Engineer: The target is the FKBP-type PPIase domain of trigger factor from Leifsonia xyli subsp. xyli: GDFAQIDLVAEIGGEEVDTAANISYEIGSGELIEGIDEALDTLTAGETTTFEAPLMGGDHEGENAQITVTLNAVKERELP

The starting binder is an antibody Fv: VH: QVQLVQSGAEVKKPGASVKVSCKASGYTSTLPEVHWVRQAPGQGLEWMGRIVKDPSDTKYAPRLQDRVTMTRDTSTSTVYMELSSLRSEDTAVYYCARPSYFTQENYWGQGTTVTVSS VL: DVVMTQSPLSLPVTLGQPASISCKSSQSLLKSNGNNSLHWFQQRPGQSPRRLIYKGSNRESGVPDRFSGSGSGTDFTLKISRVEAEDVGVYYCMQDLQYPPTFGQGTRLEIK

A model of the two together, with the target as the first chain:
Amino acid sequence: GDFAQIDLVAEIGGEEVDTAANISYEIGSGELIEGIDEALDTLTAGETTTFEAPLMGGDHEGENAQITVTLNAVKERELP
Amino acid sequence: QVQLVQSGAEVKKPGASVKVSCKASGYTSTLPEVHWVRQAPGQGLEWMGRIVKDPSDTKYAPRLQDRVTMTRDTSTSTVYMELSSLRSEDTAVYYCARPSYFTQENYWGQGTTVTVSS
Amino acid sequence: DVVMTQSPLSLPVTLGQPASISCKSSQSLLKSNGNNSLHWFQQRPGQSPRRLIYKGSNRESGVPDRFSGSGSGTDFTLKISRVEAEDVGVYYCMQDLQYPPTFGQGTRLEIK
Repeated sequence: GDFAQIDLVAEIGGEEVDTAANISYEIGSGELIEGIDEALDTLTAGETTTFEAPLMGGDHEGENAQITVTLNAVKERELP
Repeated sequence: QVQLVQSGAEVKKPGASVKVSCKASGYTSTLPEVHWVRQAPGQGLEWMGRIVKDPSDTKYAPRLQDRVTMTRDTSTSTVYMELSSLRSEDTAVYYCARPSYFTQENYWGQGTTVTVSS
Repeated sequence: DVVMTQSPLSLPVTLGQPASISCKSSQSLLKSNGNNSLHWFQQRPGQSPRRLIYKGSNRESGVPDRFSGSGSGTDFTLKISRVEAEDVGVYYCMQDLQYPPTFGQGTRLEIK
């Protein structure tokens, strides 16, 4: 249930194919690229890691990319 | 959530051109792949074309290829669709849309109404 | 161009009842990897289209599970198990296996 505030970069063959910044992602939701939850498990705020995953849509769908994720913050779910 | 924001409505005369912009809102993106789709009043959807990072790979619907141009301004991360030699049948709402590379989501702009009238 | 034919074009439905929309393509949409390049879109009155179902049967994030897609090759179906008031709108199938991508004519769903 916690939310990660993250930046993502995707590269194929060393060339950047997409970036996204200021994404809020619910950890464990399965709504983002394969491998993201495992990668975030290795990080604390301010840290960056790289993993490989197939891109999920568009012209590059199914192509393996190097994904760089930066964890900017973790926000806890507000409880009732 | 990622949104796309398009430029405002336009009224044009036959024979003129229109240029519609599309930009990411709510996050930073270079918009590496953008599709354009239009919808005439009371009609269905028509795919117009798509621009990707490499402009040589841009594809246009065959019916429109002589009149449509899609470009990118990398300094502003904005994609444009320009339709020339406008006719009354080009009156439509024009949408930009993009796939996400990081999710299975497909994002759409709010639409831009272009009216072509004498 | 690949022709996408929807039926019915008009679909009045009683609230709480199921709805079913057919989409047929003039050629197979089945890719060599086993996925169908067939997608379903919803357009509510006055709004932009949104994708509901991708690759024949996969629900987009945030789409209620009362929506389901089935079929393969040339014959595809979108089903709504229990129609709700917010489901009013026009539904389009679309193929992107062959250029240019093409849409069906649309099916207008209304509450009767």

How does it sit?

Analyst: All structures and outcomes here are computed predictions, not measurements. Numbering is sequential along each chain; HC and LC mark the binder's heavy and light chains, and unmarked residues are the target's.

CDR-H3 is central. HC Phe102 lies against strand residues including Leu8, Ala10 and Ala20, while HC Tyr101 reaches from Val17 to the loop around Gly57. Salt bridges join HC Arg98 to Asp18, HC Arg50 to Asp59 and LC Lys55 to Glu61.

Engineer: HC Tyr27 touches Ala20, HC Glu33 and HC Pro99 meet Gly58, and HC Phe102 covers the strands. Do HC Y27H, E33S, P99N and F102Y improve predicted binding?

Analyst: No, it is predicted to be far worse. No reliable pose emerges, and no single substitution can be blamed.

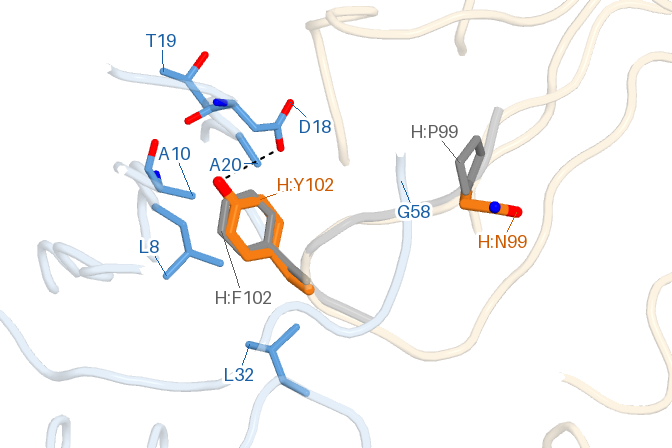
HC F102Y and P99N near Leu8, Ala20 and Gly58, with old side chains gray, new ones orange and target residues blue. Throughout, dashed lines are the polar contacts of just the one model drawn; a bond that most other predictions lack is treated as absent in the text.

Engineer: Rank HC P32I, V52R, T103F and Q104F against the start. The old residues respectively touch Asp18, graze Asp59, meet Leu32 and hydrogen-bond to Met56.

Analyst: The start is predicted to bind far more strongly. The variant cannot be placed reliably, perhaps because larger side chains crowd the interface.

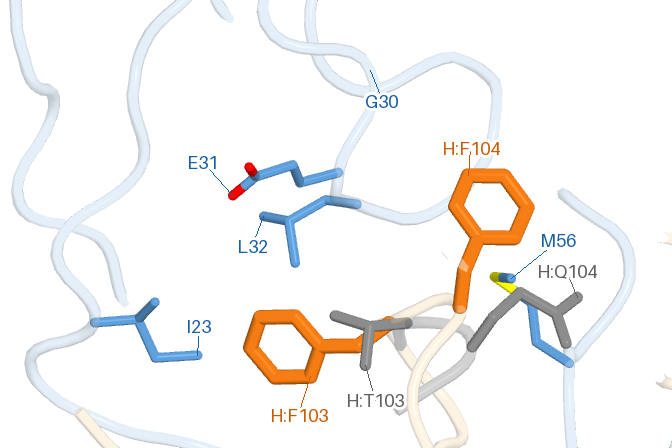
HC Q104F and T103F near Leu32 and Met56.

Engineer: Are HC P32R, R50T and F102L with LC K55N likely to be harmful? The originals contact Asp18, Asp59, the strands and Glu61.

Analyst: Yes, likely very harmful. The pose is uncertain; removing two salt-bridging side chains may contribute.

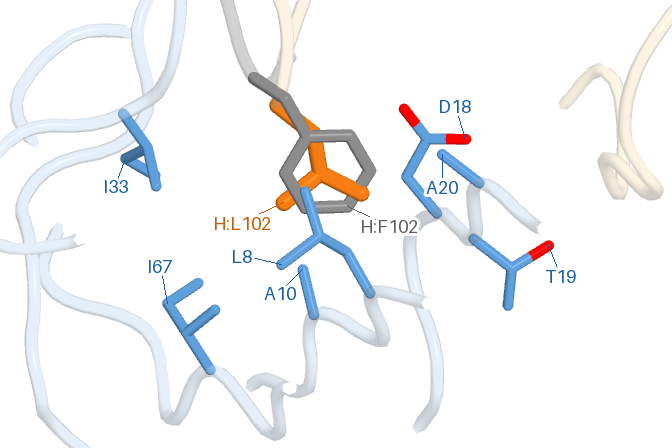
HC F102L near Leu8, Ile33 and Ile67.

Engineer: HC Ser100 only brushes Met56 and Gly57. Does HC S100K help?

Analyst: No, predicted binding falls sharply, with no dependable pose. A long, positive side chain may fit poorly beside the central aromatics.

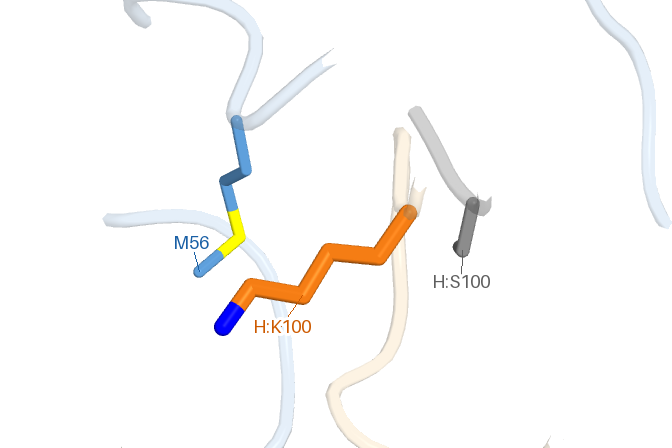
HC S100K beside Met56.

Engineer: Rank HC Y27P, E33R, R50S and S100A against the start. The old residues touch Ala20, hydrogen-bond to Asp59's backbone, pair with its charge and graze Met56.

Analyst: The start is modelled as far stronger. Without a trustworthy pose for the variant, the cause stays open.

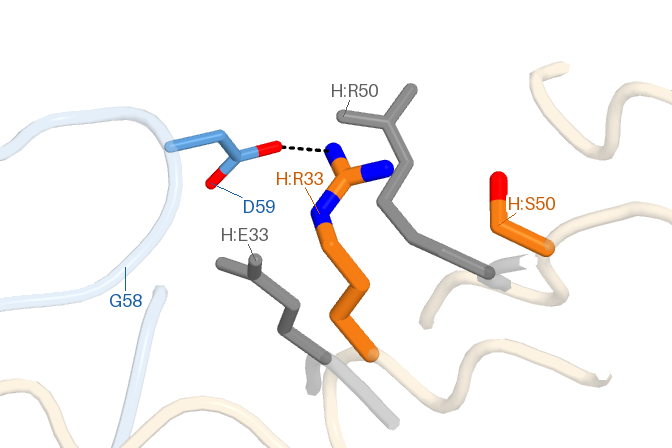
HC E33R and R50S near Gly58 and Asp59.

Engineer: Are HC E33L, R50Y, R98H and T103W likely to hurt? The first two positions contact Asp59, the others Asp18 and Leu32.

Analyst: Yes, a large loss is expected, and no clear pose forms. Losing both arginines plausibly leaves the target's aspartates without partners.

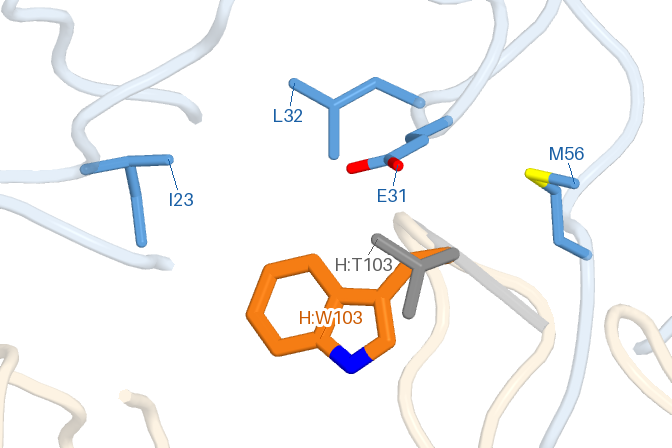
HC T103W near Ile23, Leu32 and Met56.

Engineer: HC Ser29 skims Asp18 and Thr19, and HC Glu33 sits near the like-charged Asp59. Do HC S29Y and E33K help?

Analyst: No, predicted binding is much worse and the placement unreliable. Lysine looks complementary, but the glutamate's hydrogen bond to the Asp59 backbone may matter more, or the tyrosine may interfere.

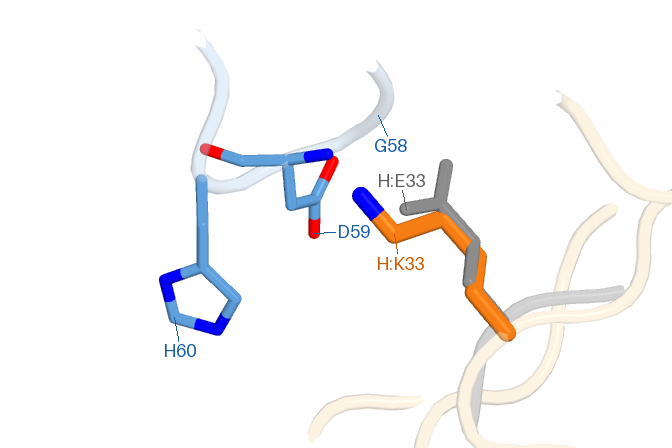
HC E33K near Gly58, Asp59 and His60, overlaid on the earlier design's pose.

Engineer: HC Thr103 rests on Leu32. How does HC T103S rank against the start?

Analyst: The variant is predicted to be stronger and becomes the current lead. Serine keeps the Leu32 contact, and HC Glu33's charge is no longer close to Asp59. Dropping a methyl group may let the loop settle more comfortably.

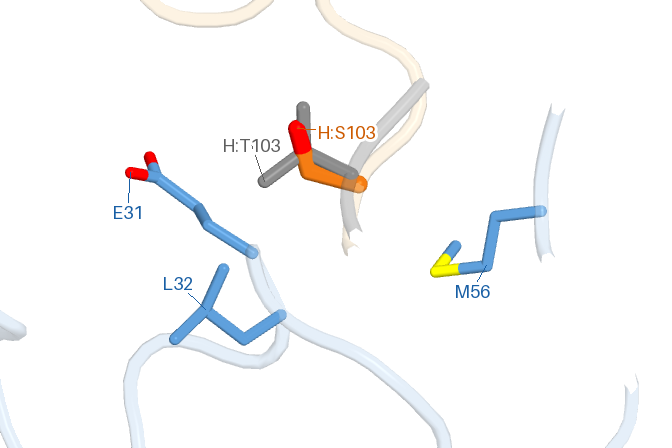
HC T103S near Glu31, Leu32 and Met56.

Engineer: Are HC T30D, P32F, S100T and Q104D likely to harm that lead? The originals graze Thr19, touch Val17 and Asp18, skim Gly57 and hydrogen-bond to Met56.

Analyst: Yes, likely very harmful. HC Phe32 contacts Asp18 but not Val17, and HC Asp104 touches Met56 without the hydrogen bond. Adding acids against an acidic surface may also cost.

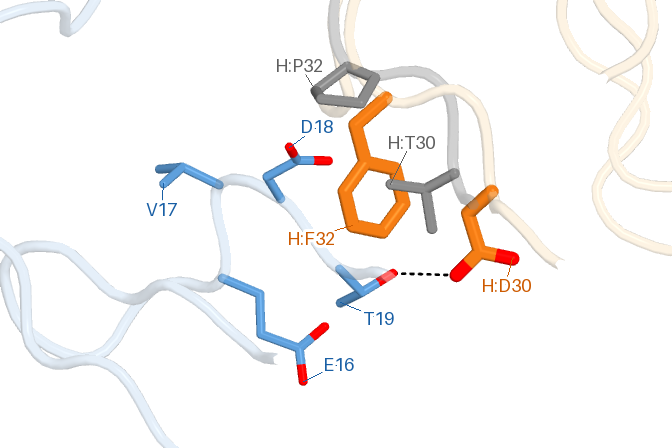
HC P32F and T30D near Glu16, Val17, Asp18 and Thr19.

Engineer: HC Pro32 lies on Val17 and Asp18; LC Asn35 has no stable contact. Do HC P32Y and LC N35D help?

Analyst: Yes, predicted binding goes up, and both join the current lead. HC Tyr32 lies against Glu16 and Val17 and hydrogen-bonds to Glu16. HC Ser29 and HC Thr30 gain hydrogen bonds to Thr19, though LC Ser61 loses one to Glu31. LC Asp35 still has no partner, so tyrosine seems the likelier contributor, but it is not isolated.

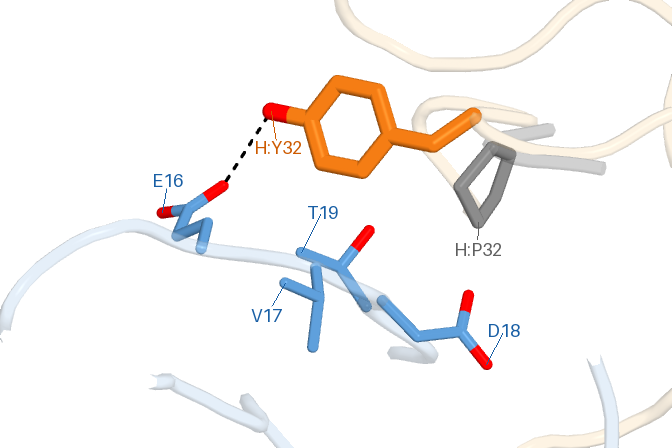
HC P32Y near Glu16, Val17 and Asp18.

Engineer: HC Ser100 now lightly touches Asp18, Met56 and Gly57. Rank HC S100D against the current lead.

Analyst: They look equivalent in the predictions, so serine stays. The aspartate sits near Asp18's like charge, yet seems tolerated, perhaps because it is short.

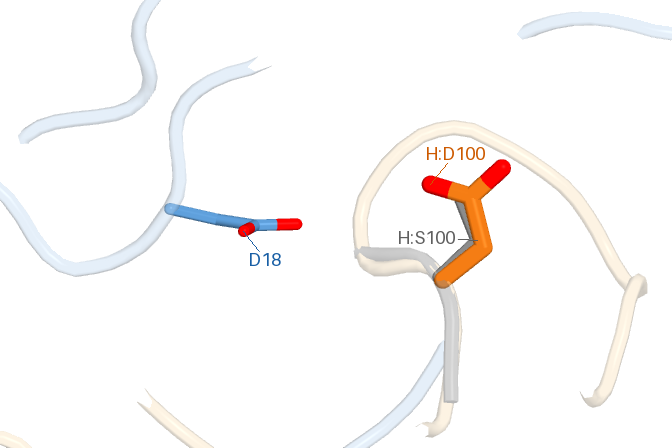
HC S100D beside Asp18.

Engineer: Are HC T30Y, P99T and F102L with LC S61D likely to be harmful? The originals hydrogen-bond to Thr19, touch Gly58, cover the strands and graze Glu31.

Analyst: Yes, the predicted loss is large. HC Tyr30 loses the Thr19 hydrogen bonds, HC Leu102 no longer reaches Val9, Ala10 or Ala20, and LC Asp61 approaches Glu31. Thinner packing, lost bonds and repulsion probably combine.

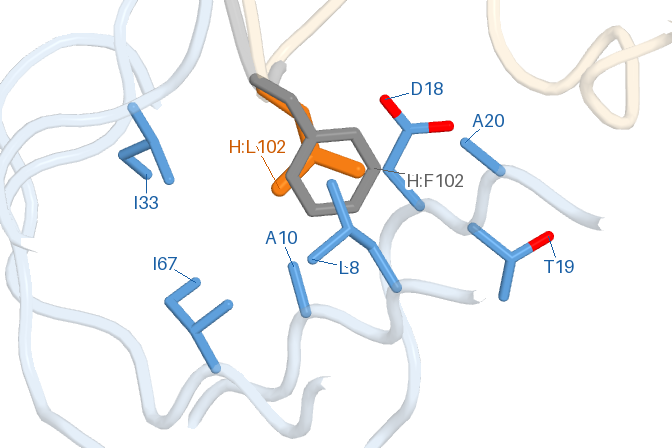
HC F102L near Leu8, Ala10, Ala20 and Ile67.

Engineer: Do HC Y32R, V52H, K53H and Q104M help? The old residues hydrogen-bond to Glu16, brush Asp59, pair with Glu15 and hydrogen-bond to Met56.

Analyst: No, modelled binding drops steeply. HC Arg32 gains salt bridges to Glu15 and Asp59, and HC His52 bonds to Asp59. However, hydrogen bonds to the backbone at Glu16, Thr19, Ala21 and Met56 are lost, which may outweigh those gains.

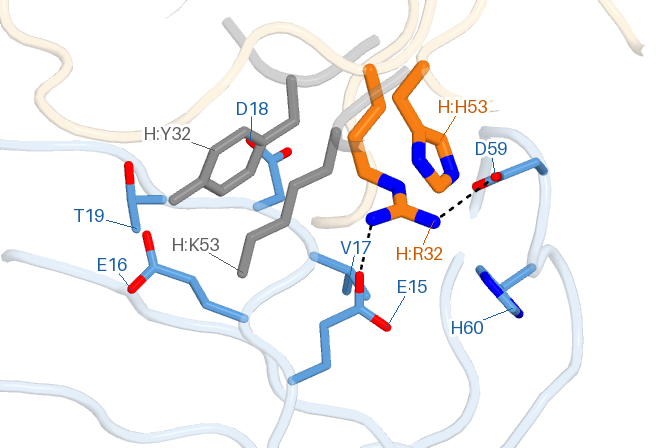
HC Y32R and K53H near Glu15, Glu16, Asp59 and His60.

Engineer: Rank HC S29Q, Y101L, F102E and Q104M against the current lead. They replace both central aromatics and hydrogen-bond partners of Thr19 and Met56.

Analyst: The lead is predicted to be far stronger. The variant has no credible pose; putting a charge on a largely nonpolar patch is one plausible cause.

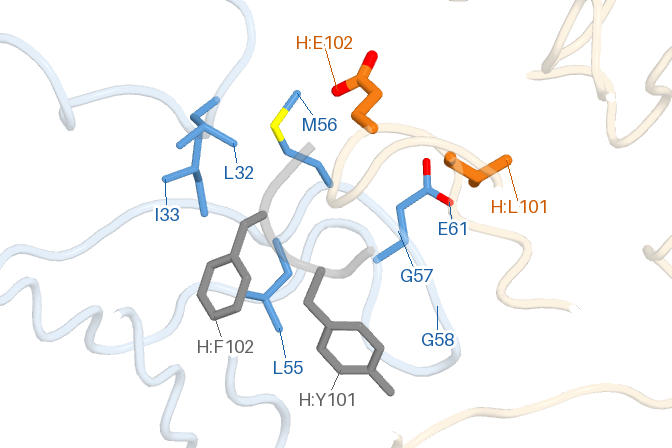
HC F102E and Y101L near Ile33, Leu55 and Met56, overlaid on the earlier design's pose.

Engineer: Are HC S29L, T58V and Q104P with LC E60M likely to hurt? HC Ser29 and HC Gln104 bond to the backbone at Thr19 and Met56; the others lack steady contacts.

Analyst: No, they are predicted to be beneficial, and all enter the current lead. HC Leu29 rests on Ala20, HC Pro104 keeps touching Met56, and HC Arg98 gains a hydrogen bond to Thr19. The other two still lack partners. Nonpolar packing and a stiffer loop may repay the lost bonds, but the credit cannot be divided.

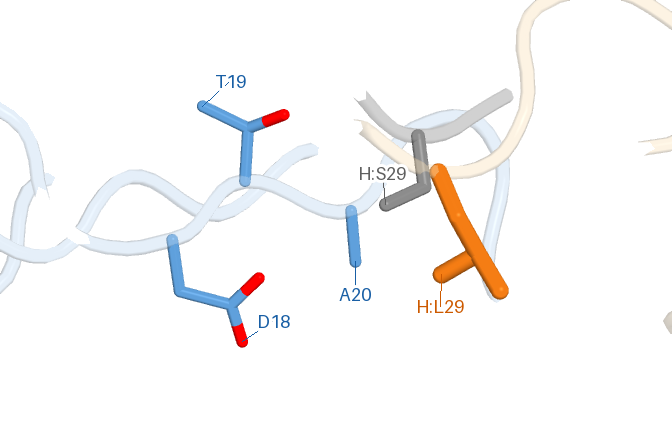
HC S29L near Asp18, Thr19 and Ala20.

Engineer: Do HC T30H, P99Y and S103L with LC K55Y help? The originals bond to Thr19, touch Gly58, skim Leu32 and pair with Glu61.

Analyst: No, expected binding is far worse, with no settled pose. Extra bulk in CDR-H3 and the missing salt bridge are both suspects.

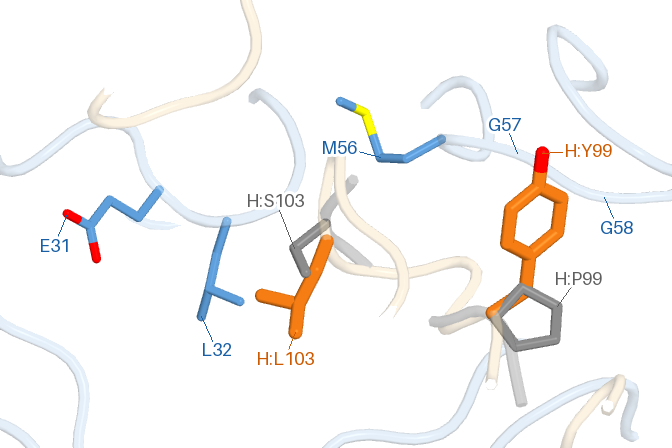
HC S103L and P99Y near Leu32, Met56 and Gly58.

Engineer: HC Phe102 covers the patch that includes Leu8, Ala10, Ala20 and Ile67. Rank HC F102H against the current lead.

Analyst: The lead is predicted to bind far more strongly. This substitution alone leaves the pose uncertain, suggesting that a smaller, polar ring suits the patch poorly.

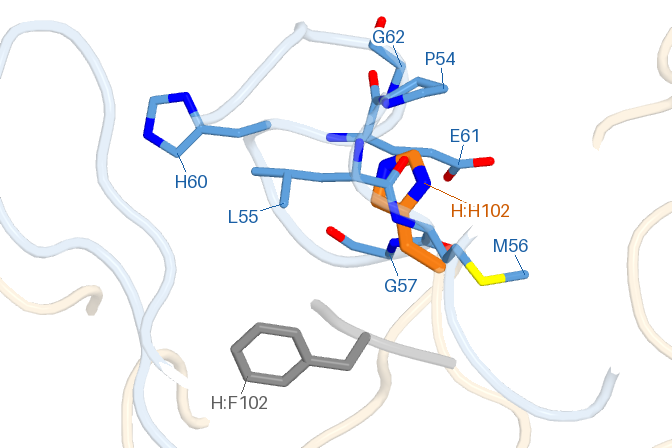
HC F102H near Leu55, Met56 and His60, overlaid on the earlier design's pose.

Engineer: Which design is best overall?

Analyst: The one carrying HC S29L, P32Y, T58V, T103S and Q104P with LC N35D and E60M, predicted to bind far better than the start: VH: QVQLVQSGAEVKKPGASVKVSCKASGYTLTLYEVHWVRQAPGQGLEWMGRIVKDPSDVKYAPRLQDRVTMTRDTSTSTVYMELSSLRSEDTAVYYCARPSYFSPENYWGQGTTVTVSS VL: DVVMTQSPLSLPVTLGQPASISCKSSQSLLKSNGDNSLHWFQQRPGQSPRRLIYKGSNRMSGVPDRFSGSGSGTDFTLKISRVEAEDVGVYYCMQDLQYPPTFGQGTRLEIK

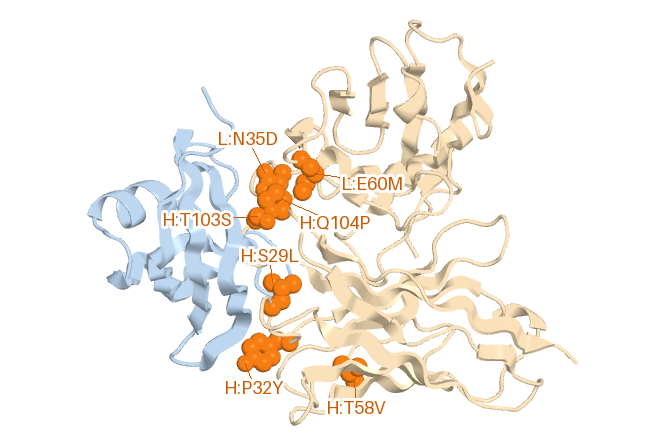
The final complex, with the target pale blue, the binder pale orange and side chains that differ from the start as orange spheres.

Engineer: What does this target want from a binder?

Analyst: The predictions favor an aromatic core, with HC Phe102 on the nonpolar strand patch and HC Tyr101 along the Met56 loop, both also bonding through their backbones. Around it, HC Arg98, HC Arg50 and LC Lys55 answer the target's acids. Of these positions, only HC Phe102 is tested alone.

They also favor small side chains at HC 100 and 103, hydrogen-bonding ones at HC 30 and 32, and nonpolar packing at HC 29 and 104, though the last two preferences rest on grouped substitutions. They argue against polarity at HC 102, extra bulk beside the aromatics, and trading hydrogen bonds to the target's backbone for positive charge simply because the surface is acidic.